# Shaping a nanobody against a *Myroides pelagicus* protein

The target is the saccharopine dehydrogenase NADP binding domain-containing protein from *Myroides pelagicus*.

Target sequence: MKDNILIIGGYDKVGRIISKHLTAAFAHKVIIAGRNFQKADALASELDHKAIAYSLDISNCTDIALLDKTKLVIMCIDQKDTAFAKLCIQKQVLYLDITANDLFIEQMALLDQEAIDN

Starting nanobody, numbered sequentially: EVQLVESGGGLVQPGGSLRLSCAASGVTSDIAISGWFRQAPGKGREFVATHFSILGAGRTNYADSVKGRFTISRDNAGNSVYLQMNSLRAEDTAVYYCLFITAGYTPSDLSRRYWGQGTQVTVSS

Predicted structure:
């Protein structure tokens, strides 16, 4: 029953673009997460609530239940340690970390978003 | 051990075509993002094209300078990425690099960024 896509930092820059793209492909399965719930909720509202806003601070690796329903984590913010990634491994969650490539990925995703908008 | 091998570069006249290939070996994780970058002499590495393939949801993106002339594609297995370059111009002369970013389940398979060694494309009369 692992069906959700959890996007950590999914409301800023590159994460925002990925959230929009995957929500279009996987309605009601994308969770836009991070420390700023208001930004996550604003994006979810922009997407007609086809994505779910979620407050999550990965420095406090306490929410194991969310990962039980998660197929893929996309990490869009810098991490200071490996604790969250280890939890993803423990829960057999597919893990994609794009933080080291923020500028590169942002350039790619912005070009794609312009094509969608036009 | 993961290795990326580019091929298909060479010398071509303006208006000509080349097809670049990048084959990944030793990859045990899903390749979620693949792409092509290029570097002309004395310049920084610049974006050319990408293919996102996240849970079957794929998208392609291109730099404005190559739109309509270049096409990125992947094979069915997803371990090779291609760049079809048509209507080549002198400004396309560069070393072309492929890039793979993986997603994974285990410590050895955690997300990794892999670059190829580069293949030279020269467009000259």
């Amino acid at each position: 029953m692992k069906d959700n896509i959890l996007i950590i930092g999914g409301y800023d820059k590159v994460g925002r673009i990925i959230s929009k793209h995957l929500t279009a492909a996987f309605a009601h399965k994308v969770i836009i997460a991070g420390r700023n719930f208001q930004k996550a909720d604003a994006l979810a509202s922009e997407l007609d609530h086809k994505a779910i806003a979620y407050s999550l601070d990965i420095s406090n690796c306490t929410d194991i239940a969310l990962l039980d329903k998660t197929k893929l984590v996309i990490m869009c913010i810098d991490q200071k340690d490996t604790a969250f990634a280890k939890l993803c491994i423990q829960k057999q969650v597919l893990y994609l970390d794009i933080t080291a490539n923020d500028l590169f990925i942002e350039q790619m995703a912005l070009l794609d978003q312009e094509a969608i908008d036009n | 051990e993961v290795q990326l091998v580019e091929s298909g570069g060479g010398l071509v006249q303006p208006g000509g075509s080349l097809r670049l290939s990048c084959a990944a070996s030793g990859v045990t994780s899903d390749i979620a993002i693949s792409g092509w970058f290029r570097q002309a002499p004395g310049k920084g590495r610049e974006f050319v094209a990408t293919h996102f393939s996240i849970l079957g949801a794929g998208r392609t993106n291109y730099a404005d300078s190559v739109k309509g002339r270049f096409t990125i594609s992947r094979d069915n297995a997803g371990n090779s990425v291609y760049l079809q370059m048509n209507s080549l111009r002198a400004e396309d002369t560069a070393v072309y690099y492929c890039l793979f970013i993986t997603a994974g389940y285990t410590p050895s398979d955690l997300s990794r960024r892999y670059w190829g060694q580069g293949t030279q494309v020269t467009v000259s009369s």

All structures and effects on binding described here are computed predictions, not measurements.

## CDR1 and CDR3 along the target's strand

The binder bearing A32L+G104F is predicted to stick to the target less well than its parent, the best design so far (here, the starting nanobody). In the parent, Ala32 rests against target Leu96, and Gly104 makes a backbone-to-backbone hydrogen bond with target Tyr95. The mutant cannot be placed reliably, so crowding by the larger side chains is only a guess.

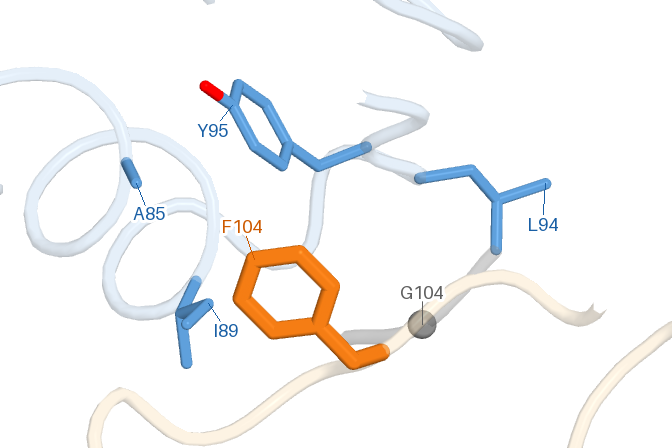
G104F near target Leu94 and Tyr95, with the old side chain gray, the new one orange and target residues blue. Each close-up shows one of several predicted models, with close polar atoms joined by dashes; the text follows the consensus of the predictions, so the two can differ.

The computed outcome of A103G+L110P is a loss of binding. The parent's Ala103 meets target Leu94 and Leu96, while its Leu110 meets target Ile89. No dependable pose emerges, but both replacements remove nonpolar surface, and either could reshape CDR3.

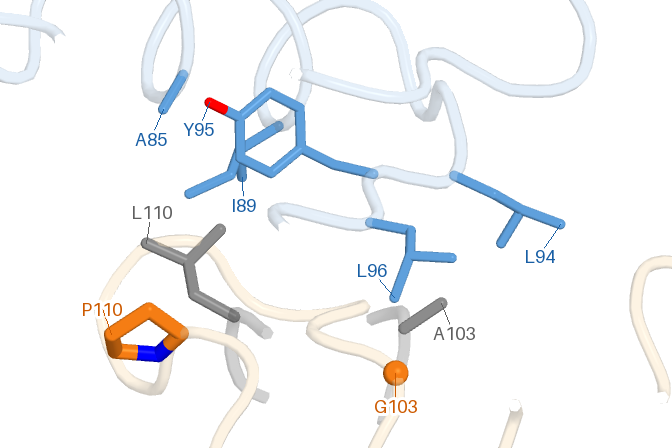
A103G+L110P beside target Ile89, Leu94 and Leu96.

The A103L+G104H mutant's affinity is estimated to be close to the parent's, and the parent stays. Binder Leu103 keeps target Leu96 but loses Leu94, and binder Arg113 leaves target Asn101. The new His104 preserves the hydrogen bond to target Tyr95, so that backbone pairing does not require glycine.

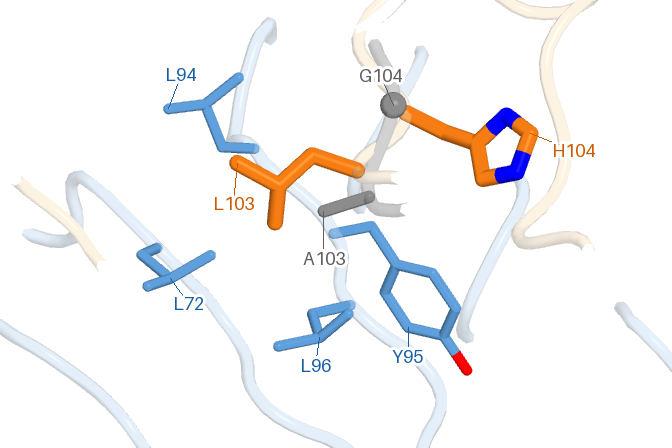
A103L+G104H beside target Leu94, Tyr95 and Leu96.

## The target's phenylalanines and their neighbors

Introduced into the parent, D30N+L99D produces a predicted loss in binding. Binder Asp30 only grazes target Leu94, whereas binder Leu99 lies against target Phe104. The mutant's placement is uncertain, but putting a charge beside that nonpolar ring seems the likelier problem.

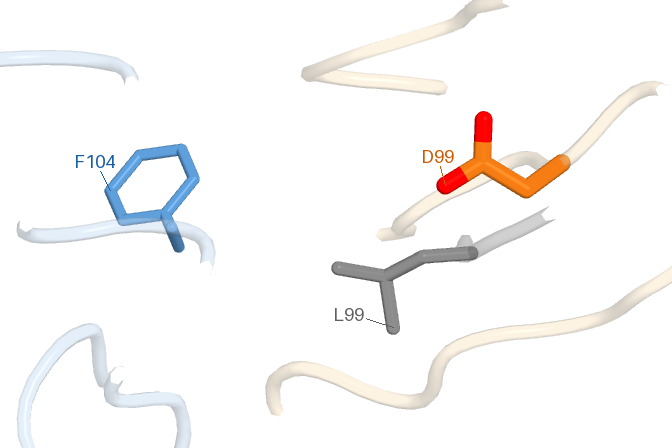
L99D next to target Phe104.

In terms of modelled binding, A57D+T106D is a step backward. The parent's Ala57 leans on target Phe26, and its Thr106 brushes target Ile89. No convincing pose results, perhaps because aspartate is costly to strip of water and neither hydrophobic partner can compensate.

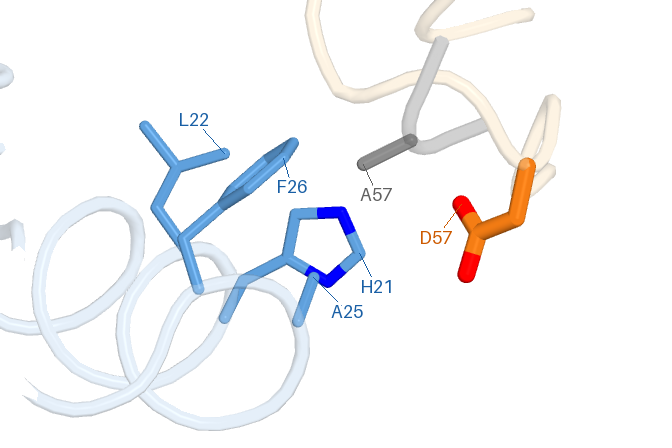
A57D overlaid on the parent's pose, near target His21 and Phe26.

The binder carrying A32M+L55I is expected to hold the target more weakly than the parent does. The parent's Leu55 nestles among target Ile5, Phe26, Lys71 and Leu72, where isoleucine's earlier branching might fit poorly. Alternatively, enlarging binder Ala32 may crowd target Leu96. With no trustworthy pose, the cause stays open.

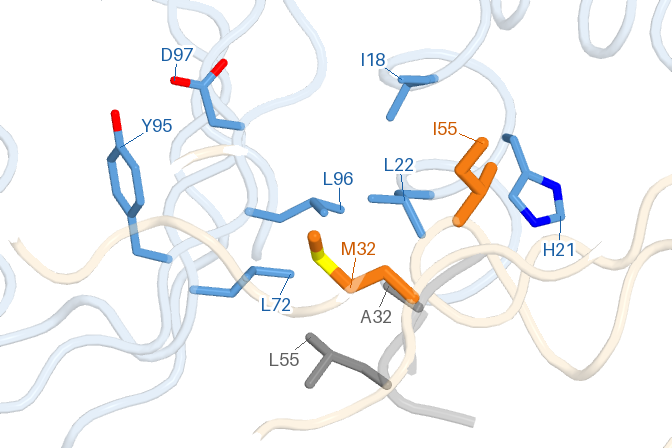
A32M+L55I overlaid on the parent's pose, near target Leu22, Leu72 and Leu96.

The predicted result of T50R+R59K is weaker binding. The parent's Thr50 touches target Phe104 and Met108, and its Arg59 lies against target His21 while forming a salt bridge with Asp112. The mutant's position is unresolved. A long, charged side chain may suit that first, greasy site badly, or lysine may fail to reproduce arginine's reach.

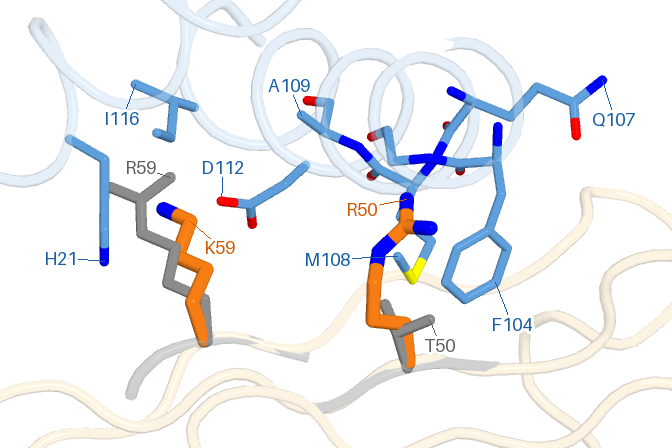
T50R+R59K overlaid on the parent's pose, near target His21, Phe104, Met108 and Asp112.

## CDR2 and the helix around target His21

The affinity of F52W+G58Q is estimated to be far higher, and this mutant becomes the parent. Binder Phe52 contacts target Met108; tryptophan keeps that partner and also reaches Ile17, Ile18 and His21 on a target helix. Binder position 58 merely skims His21 before and after, while framework Arg45 picks up target Leu103. The broad indole ring probably drives the gain, although it is never tested alone.

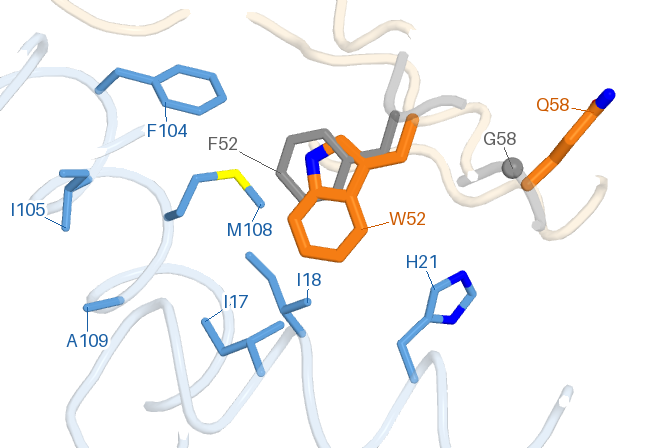
F52W+G58Q with target Ile17, Ile18, His21 and Met108.

Added to this parent, L55P+R59T produces a large loss in predicted binding. The pose shifts, and binder Pro55 gives up target Ile5, Phe26 and Leu72, though it gains Leu94 and a backbone hydrogen bond to Lys71. Binder Thr59 loses target His21, and binder Trp52 trades target Ile17 for Leu22. The new contacts apparently cannot make up for the old ones.

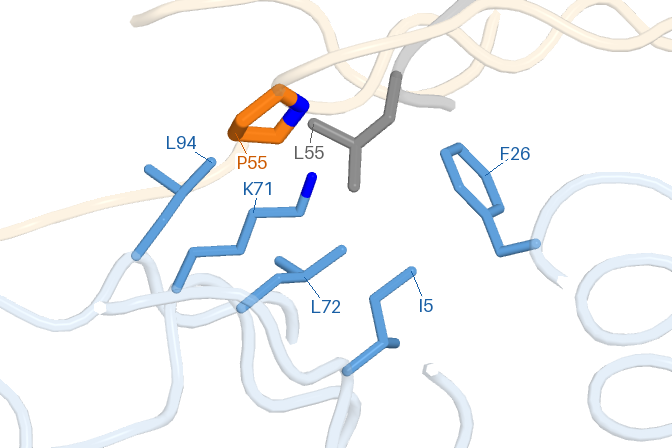
L55P among target Ile5, Phe26, Lys71, Leu72 and Leu94.

## The loops around target Leu94 and Tyr95

For computed binding, I101P+Y105A is a long step backward. The parent's Ile101 sits against target Phe104, and its Tyr105 covers target Gln92, Val93 and Leu94. The mutant finds no reliable placement. Proline may distort CDR3, and alanine offers little of tyrosine's surface.

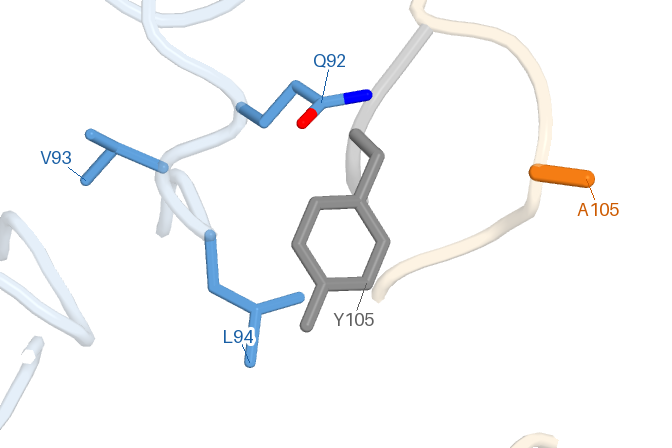
Y105A overlaid on the parent's pose, beside target Gln92, Val93 and Leu94.

The binder with T102Y+A103I is predicted to stick about as well as the parent, which is retained. Its Tyr102, like the threonine, hardly reaches target Tyr95 and Leu96. Its Ile103 adds target Leu72 and Leu94 to the existing Leu96 contact, while its Ile31 loses Leu72. Other contacts also appear, so the contacts alone do not explain the flat result.

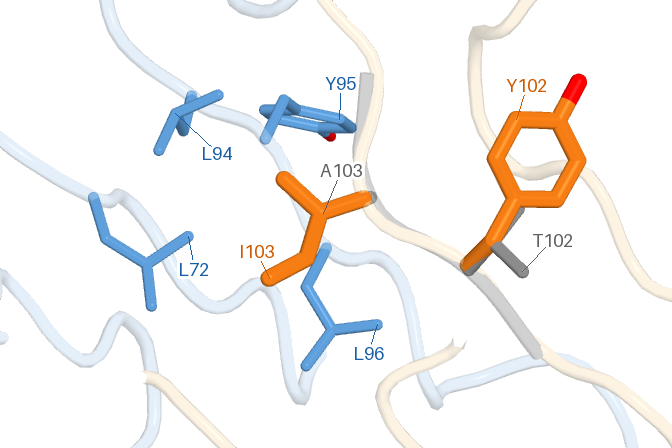
T102Y+A103I beside target Leu72, Leu94, Tyr95 and Leu96.

The modelled outcome of T106S+R113K is a gain in binding, and both replacements are carried forward. Binder position 106 remains at the fringe of target Ile89. Binder Lys113 loses arginine's hydrogen bond to the target Ile98 backbone and its close contact with Ala100 and Asn101. Amid other lost contacts, binder Ala32 regains target Leu96, and binder Ala57 settles against target His21 with a backbone hydrogen bond. Any benefit may be indirect, since the local contacts do not explain it.

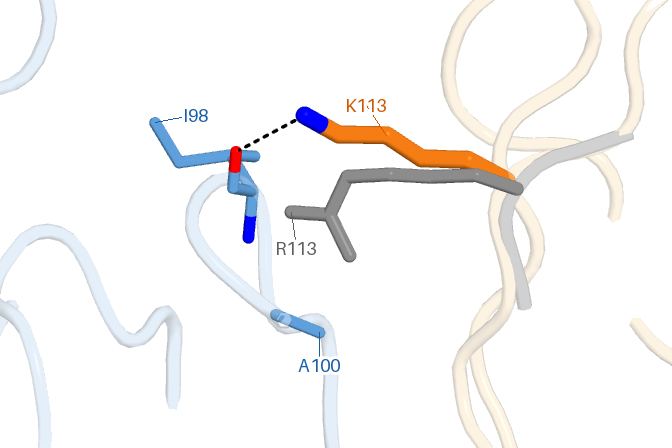
R113K near target Ile98 and Ala100, with the earlier binder overlaid on the mutant's pose.

The D30I+Y105R mutant's affinity is estimated to exceed the parent's, so it takes over. Binder Asp30 has no consistent partner, but Ile30 reaches target Leu94. Binder Arg105 also touches Leu94, while releasing target Gln92 and Val93. Swapping a charge for a hydrophobic side chain beside leucine plausibly helps, though the two effects cannot be separated.

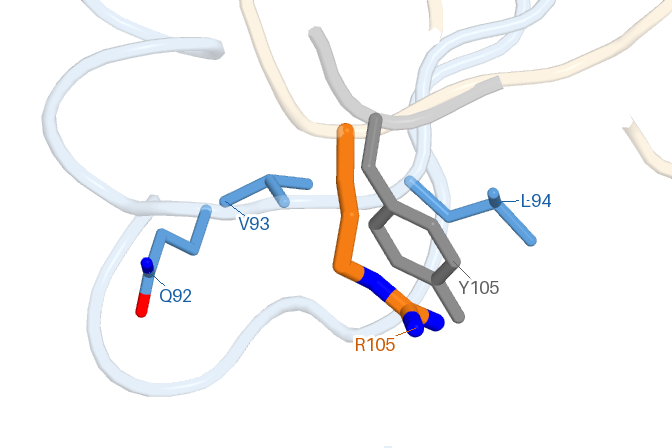
Y105R beside target Gln92, Val93 and Leu94.

Placed in that parent, G104F+S108V produces a large drop in predicted binding. Binder Phe104 keeps the backbone bond to target Tyr95 and now leans on that residue, while binder Val108, like the serine, has no stable partner. The pose shifts and binder Ser111 loses Tyr95, suggesting that the ring makes its contact at a neighbor's expense.

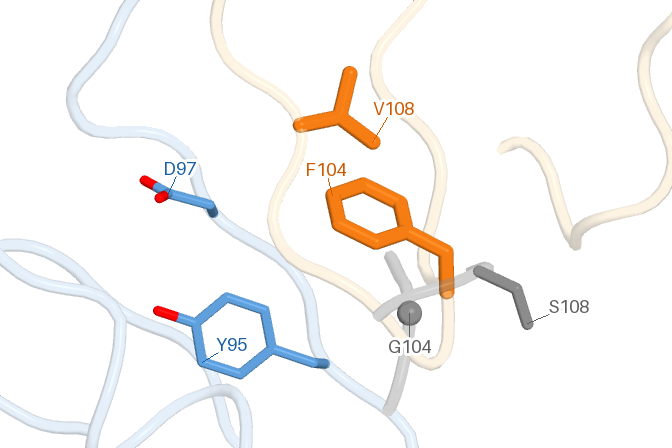
G104F+S108V near target Tyr95 and Asp97, with the parent overlaid on the mutant's pose.

In terms of expected binding, T102F+G104K is a step down from the parent. Binder Phe102 stays peripheral, and Lys104 keeps the backbone bond to target Tyr95. Binder Ile33 and Ile101 gain target Leu96, but binder Ala32 loses it, Ile30 loses target Leu94, and Ala57 loses its hydrogen bond to target His21. The added bulk may unsettle the surrounding loops.

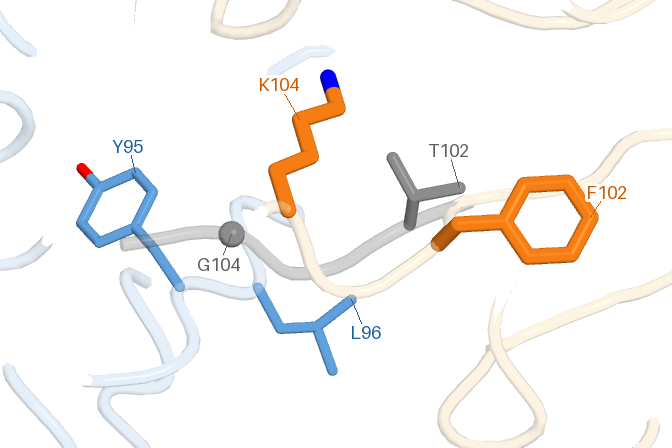
T102F+G104K near target Tyr95 and Leu96, with the parent overlaid on the mutant's pose.

## The whole interface

The best design carries D30I+F52W+G58Q+Y105R+T106S+R113K. It is predicted to bind far better than the starting nanobody, through a confidently modelled interface.

Final sequence: EVQLVESGGGLVQPGGSLRLSCAASGVTSIIAISGWFRQAPGKGREFVATHWSILGAQRTNYADSVKGRFTISRDNAGNSVYLQMNSLRAEDTAVYYCLFITAGRSPSDLSRKYWGQGTQVTVSS

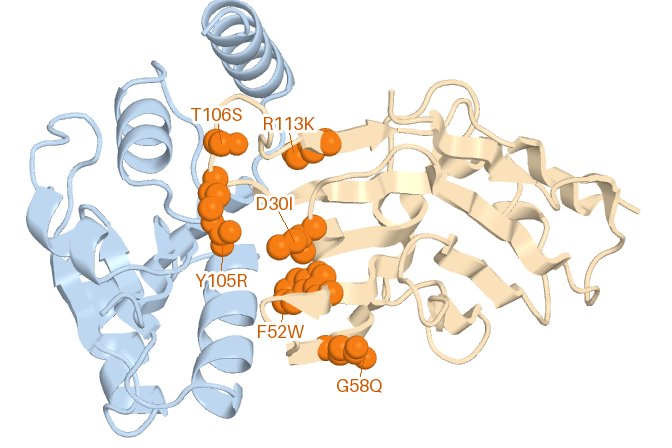
The final complex, with the target pale blue, the binder pale orange and side chains that differ from the start as orange spheres.

The predictions favor a largely hydrophobic interface secured by backbone hydrogen bonds. In CDR2, that means a large aromatic at 52 against target Val14, Ile17 and Ile18, with aliphatic Ile54 and Leu55 filling the nonpolar surface nearby. Small Ala57 and long Arg59 of the binder meet target His21.

Along the target strand, the favored binder has a hydrophobic residue at 30 for target Leu94 and alanine at 32 for Leu96. Binder position 103 accepts alanine, leucine or isoleucine, and 105 accepts tyrosine or arginine. Binder Gly104 and Ser111 bond to the backbones of target Tyr95 and Asp97, while binder Pro107 and Leu110 cover target Ile89.

Because the replacements come in pairs, the warnings are tentative. In the binder, the predictions disfavor aspartate facing nonpolar patches, proline at 55, 101 or 110, arginine at 50 and extra bulk at 32. They also disfavor phenylalanine or lysine at 104, although histidine is tolerated there alongside A103L.